How does a protein grip a surface where oily side chains lie among charged ones? This site on a bacterial Hpt domain-containing protein is mostly helical, with leucines and phenylalanines near glutamates, an arginine and a lysine. A binder, here a nanobody, has to cover the nonpolar parts without leaving polar groups buried and unpaired. All the structures and binding effects below are computed, not measured.

The target sequence: MAYDPGTLEAALSAAVGSDLALIAELRRAFMESAERQLDLLSRARCDANWTMAALKLKGLCASFGVNSVMDLADEALESAPGDPVILRRIRDAIALVEGETRD

The starting nanobody: EVQLVESGGGLVQPGGSLTLSCAASGFVDGLDVMAWYRQAPGKKRELVAGISRGGSTSYMDSVKGRFTISRDNAKNSVYLQMNSLRAEDTAVYYCARFTMERADQILEVHWGQGTLVTVSS

Numbering runs sequentially along each chain, without an antibody scheme. The nanobody meets the target with its three variable loops, CDR1, CDR2 and CDR3, and part of its framework. Each step mutates the best design so far, and only improvements are carried forward.

Is complex formation favoured or disfavoured by F98->E with Q105->S? Both sit in CDR3, where F98 rests against target A15, L26 and F64, while Q105 leans on target R36 and hydrogen-bonds through its backbone to S33. Disfavoured, the prediction says. No reliable binding pose emerges, plausibly because a charged glutamate suits those nonpolar neighbours poorly, though the shorter serine may contribute.

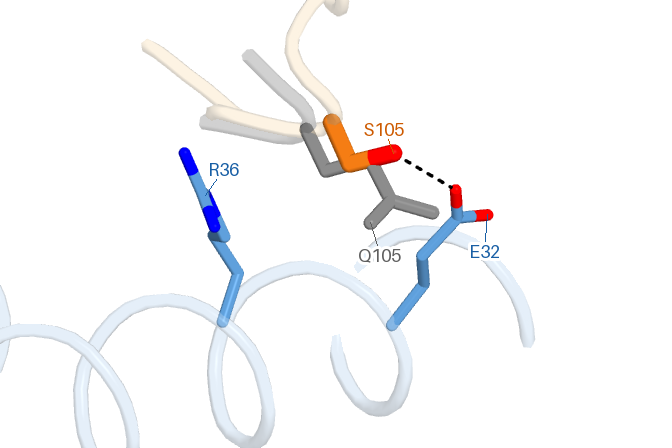
Q105->S near target E32 and R36, with the old side chain gray, the new one orange and the target residues blue. Only one of the repeated predictions is pictured each time, with dashes for its possible hydrogen bonds; the text counts only contacts that most of the models share.

Where does the D104->A, L107->F variant land relative to the best design so far? In CDR3, the backbone of D104 bonds to target R36. L107 nestles among target A29, F30, L60 and F64, its backbone bonded to S33. The variant is predicted to land far below, with no dependable pose. Backbone bonds need no particular side chain, so crowding by the phenyl ring seems the likelier cause.

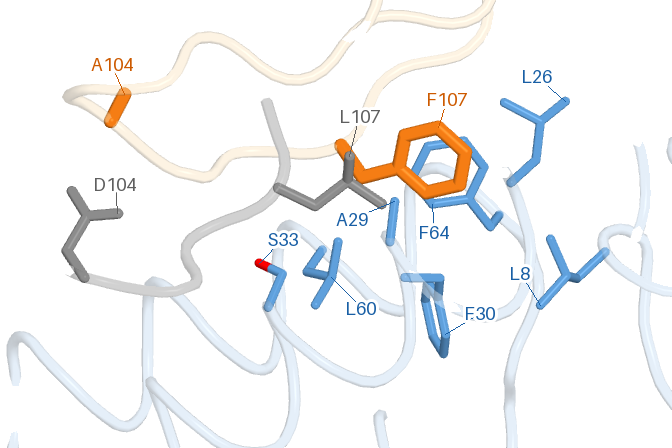
L107->F and D104->A, with target residues including F30, L60 and F64.

Could F98->I and M100->F give the binder a tighter hold? F98 covers target A15, L26 and F64, and its CDR3 neighbour M100 lies along target A29 and E32. No, the modelled hold is looser and the placement uncertain. Both replacements are hydrophobic, which suggests that shape matters as well as oiliness.

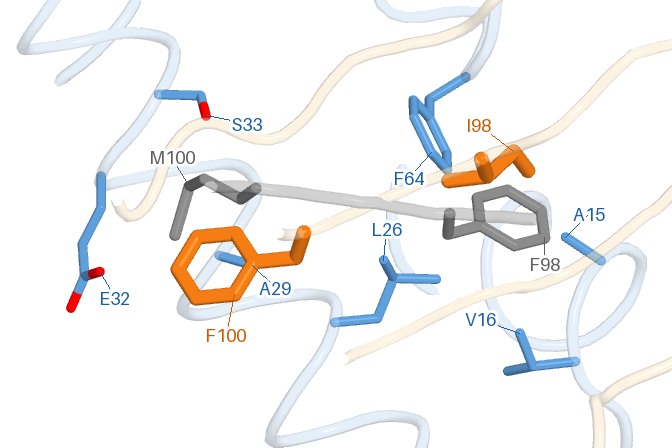
F98->I and M100->F beside target A15, L26, A29, E32 and F64.

Do L31->M and L107->I favour or disfavour the complex? L31, in CDR1, touches target E25, L26 and A29, while L107 occupies the patch around target F30. They strongly disfavour it in the prediction, leaving no trustworthy contacts to inspect. Isoleucine matches leucine in size but branches closer to the backbone, which may spoil the fit; the more flexible methionine could also be responsible.

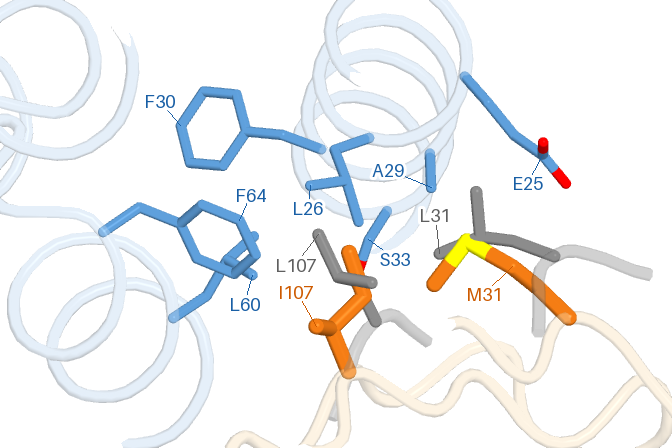
L107->I and L31->M with target E25, L26, A29, F30 and F64.

Where do S56->N and M100->H put the design? S56, in CDR2, only grazes target D19, A21 and L22, whereas M100 lies against target A29 and E32. Predicted binding falls far below the best design so far. The pose is unresolved, but a rigid, polar histidine may be a poor substitute for methionine's pliable chain.

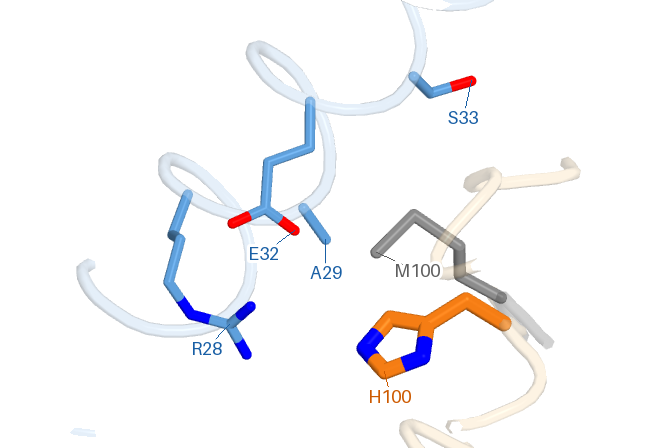
M100->H beside target R28, A29, E32 and S33.

Might Q105->G with L107->F tighten the grip? Both original residues bond through their backbones to target S33, with Q105 against R36 and L107 against the target's nonpolar patch. No, the predicted grip is much looser, with no convincing pose. Glycine may make the loop too flexible, and phenylalanine may again be too bulky.

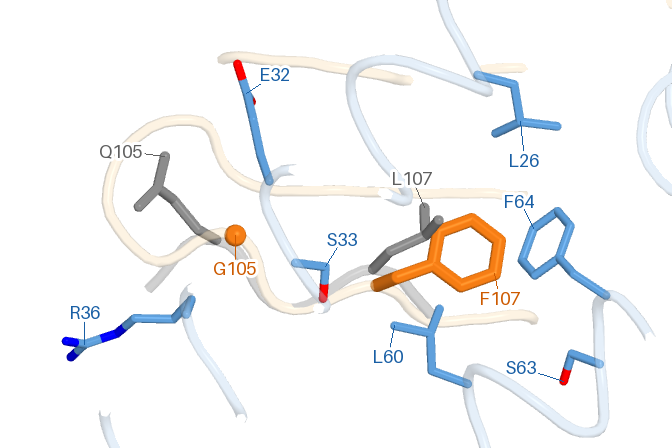
L107->F and Q105->G laid onto the earlier design's pose, near target S33, R36, L60 and F64.

Is binding helped or hindered by S58->N and D104->R? S58, in CDR2, hydrogen-bonds to the target backbone at V16 and S18, and the backbone of D104 bonds to target R36. Hindered, by the computation, and the new contacts cannot be read with confidence. Asparagine may not reproduce serine's close fit, while arginine could bring a positive charge near the already positive R36.

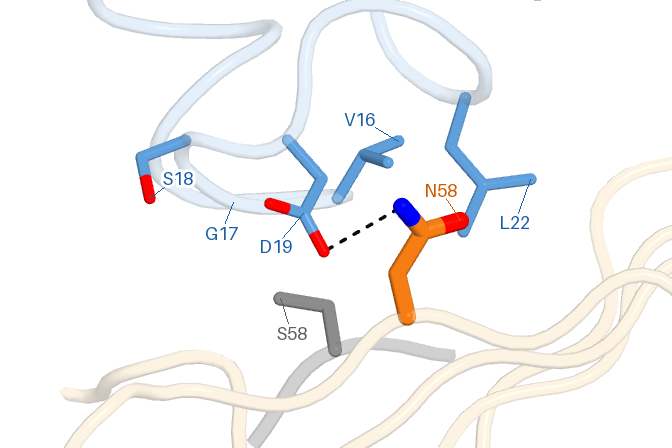
S58->N beside target V16, G17, S18 and D19.

How does the T57->N, I106->H variant compare with the best design so far? T57 in CDR2 only brushes target D19 and L22, and I106 in CDR3 is just as loosely engaged with target S33, Q37 and K56. It comes out above in predicted binding, so both mutations are kept. H106 now rests against target K56, N57 remains marginal, and binder S58 loses its bond to target V16. Histidine may suit this partly polar spot better than isoleucine, although its effect cannot be separated from that of N57.

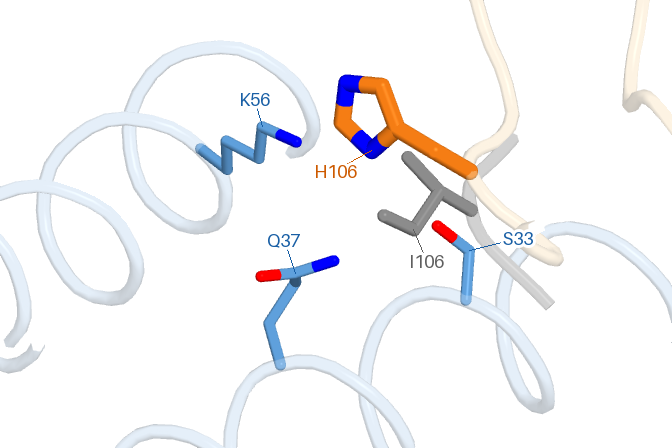
I106->H with target S33, Q37 and K56.

Could S58->A and D104->I strengthen this new design's hold? Here S58 sits against target D19, and D104 hardly reaches target R36. No, the hold is expected to loosen. A58 only skims target V16, D19 and L22, I104 gains nothing on R36, and binder Q105 loses its backbone bond to target S33. The weaker contact at 58 and the lost bond may both count.

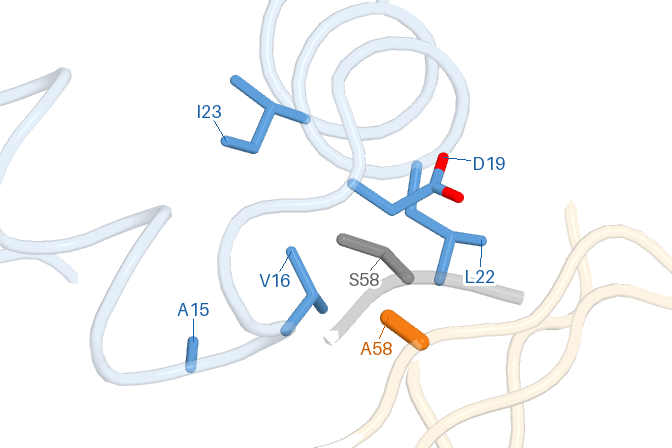
S58->A near target V16, D19 and L22.

Is complex formation favoured by H106->D with L107->V? H106 leans on target K56, and L107 contacts target A29, F30, L60 and F64. It is heavily disfavoured in the model, with no clear pose. Aspartate might seem a natural partner for lysine, but it gives up the ring's packing surface, and valine may be too short to fill leucine's place.

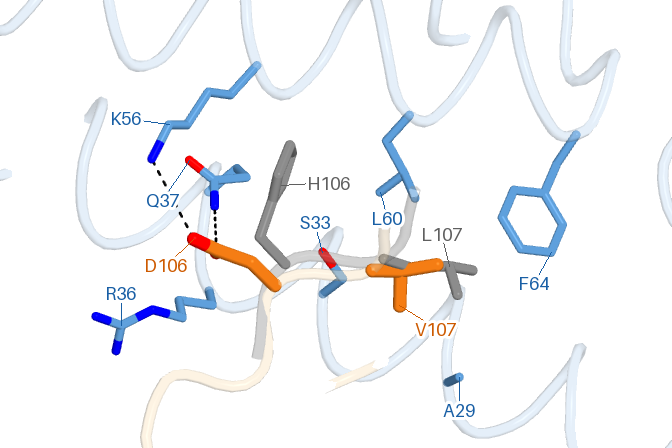
L107->V and H106->D with target A29, K56, L60 and F64.

Where does the design land with F98->L and V109->L? F98 currently touches target L26 and F64, while V109, also in CDR3, just grazes target S63 and F64. Its computed binding is far below the best design so far, and its orientation is uncertain. Leucine may not replace the broad aromatic face at 98, or the extra bulk at 109 may get in the way.

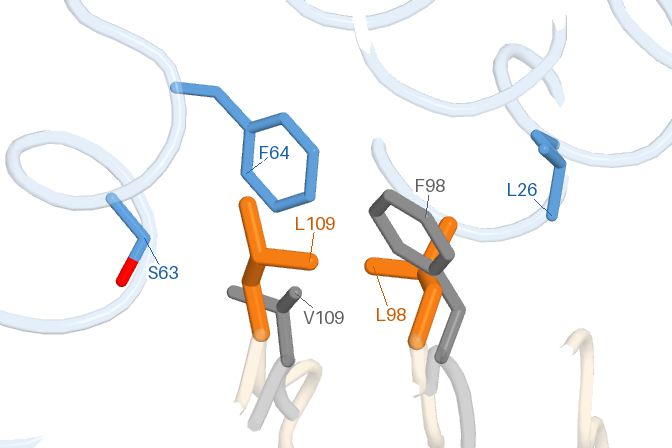
F98->L and V109->L beside target L26, S63 and F64.

Could D104->Q and Q105->L give a tighter hold? D104 has only a glancing contact with target R36, and Q105 supplies a backbone bond to target S33. Yes, the predicted hold is tighter, and both mutations carry forward. L105 keeps that bond and packs against R36, Q104 stays peripheral, and binder S58 regains its bond to target V16. A likely contribution is leucine lying along the arginine's hydrocarbon stem, since even charged residues offer nonpolar surface.

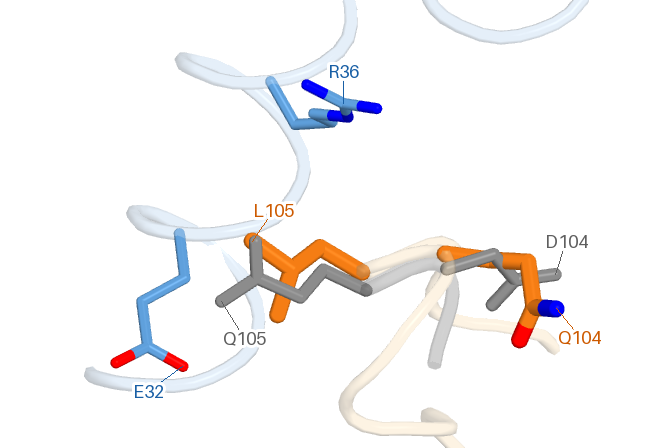
Q105->L and D104->Q near target E32 and R36.

Do L31->I and L107->F work for or against the complex? L31 meets target E25, L26 and A29, and L107 now reaches target L26 as well as its earlier partners. Strongly against, the prediction says, and no credible pose appears. Phenylalanine at 107 is a recurring suspect, though altered branching at 31 could add to the cost.

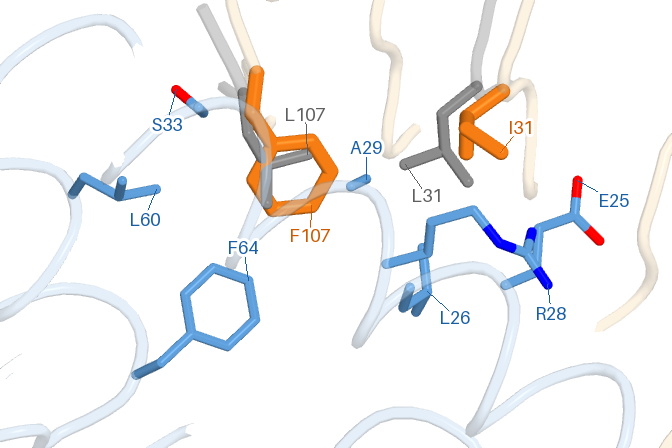
L107->F and L31->I with target E25, L26, A29, L60 and F64.

Where does S52->T with L107->F stand against the best design so far? S52, in CDR2, lightly touches target L22 and E25, while L107 sits among the target's leucines and phenylalanines. Far below, as modelled, again without a dependable pose. L107->F has now fared badly alongside several different mutations, which points to the ring as the shared problem.

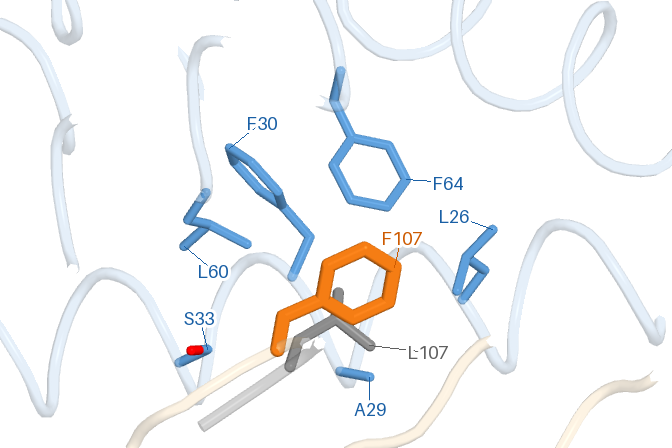
L107->F laid onto the earlier design's pose, among target L26, F30, L60 and F64.

Would M100->V and L107->Y firm up the hold? M100 runs along target A29, E32 and S33, and L107 fills the patch by target F30 and F64. No, a much looser hold is predicted, and the geometry is unresolved. Tyrosine would bring both bulk and a hydroxyl into nonpolar surroundings, and valine may lack methionine's adaptable shape.

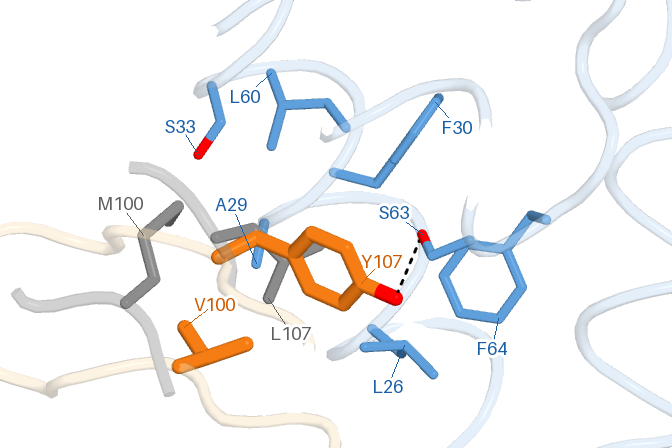
L107->Y and M100->V with target A29, F30, S33, L60 and F64.

Is association favoured or disfavoured by S58->V and F98->E? S58 bonds to the backbone of target V16, and F98 contacts target A15, V16, L26 and F64. Strongly disfavoured in the computation, with no reliable placement. Valine cannot make serine's side-chain hydrogen bond, and glutamate would probably be costly to bury here.

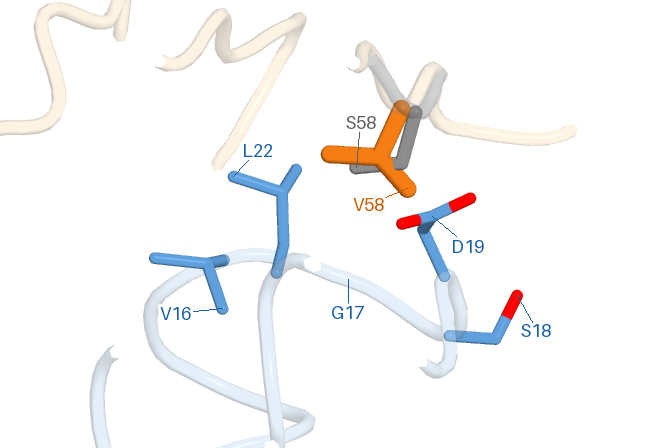
S58->V laid onto the earlier design's pose, beside target V16, S18 and D19.

Where does the Q104->D, H106->Y variant land? Q104 scarcely meets target R36, and H106 rests on target K56. It is predicted to land above the best design so far and takes its place, restoring the original aspartate at 104. Y106 packs against target Q37, K56 and L60 and hydrogen-bonds to the backbone of K56 and L60, while D104 only brushes R36 and Q37. Tyrosine's longer, hydroxyl-tipped side chain looks like the reason, though it is not tested alone.

The pose also shifts. Binder V33, L105 and V109 gain contacts with target L26, E32 and F64, respectively. In exchange, binder L31 leaves target A29, F98 leaves target A15, and S58 loses its bond to target V16.

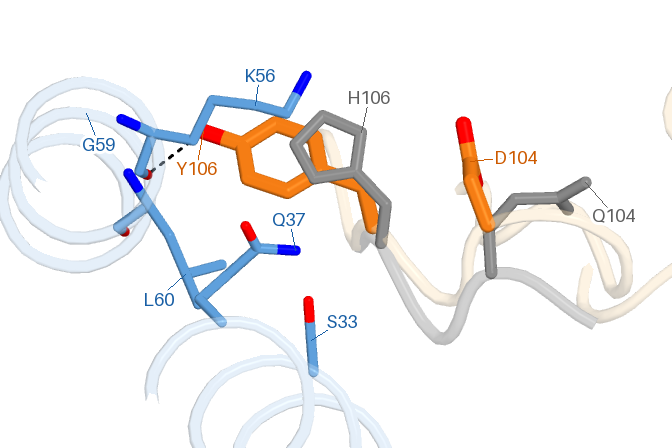
H106->Y and Q104->D with target Q37, K56, G59 and L60.

Could F98->V and M100->N give the binder a tighter hold? In the shifted pose, F98 covers target L26 and F64, and M100 touches target A29. No, the expected hold is far looser, so neither mutation is kept. There is no trustworthy pose to examine, but both changes remove nonpolar surface that probably helps seat CDR3.

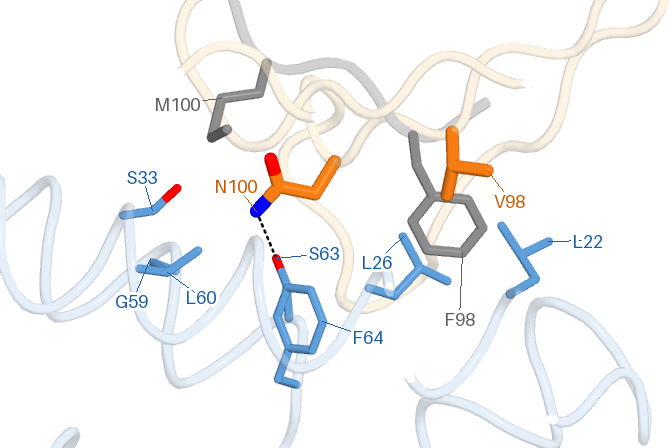
F98->V and M100->N near target L26, S33, L60 and F64.

The best design overall differs from the start by T57->N, Q105->L and I106->Y. Its predicted binding is far better than the starting nanobody's, and its interface is modelled with confidence.

Its sequence: EVQLVESGGGLVQPGGSLTLSCAASGFVDGLDVMAWYRQAPGKKRELVAGISRGGSNSYMDSVKGRFTISRDNAKNSVYLQMNSLRAEDTAVYYCARFTMERADLYLEVHWGQGTLVTVSS

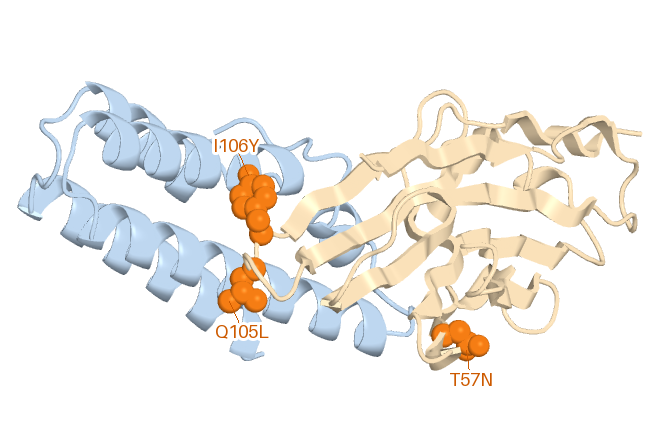
The final complex, with the target pale blue, the binder pale orange and the side chains that differ from the start as orange spheres.

So what does this target want? The predictions favour an interface carried mainly by CDR3, with binder L107 against target A29, F30 and F64, and binder F98 against target L26 and F64. Beside this core, they favour a leucine at 105 lying along target E32 and R36, and a tyrosine at 106 that can both pack and bond to the target backbone. The backbones of 105 and 107 should stay within bonding reach of target S33. Support comes from a flexible M100 on target A29, a small polar S58 by target D19, and aliphatic L31, V33 and L47 along the target helix from L22 to L26.

The predictions argue against aromatic rings, isoleucine or valine at 107, against charged or smaller side chains at 98, and against replacing M100, S58 or L31 casually. Because the mutations come in pairs, each preference is an inference. Together they favour preserving the shapes in the hydrophobic core and seeking new contacts along its more polar edge.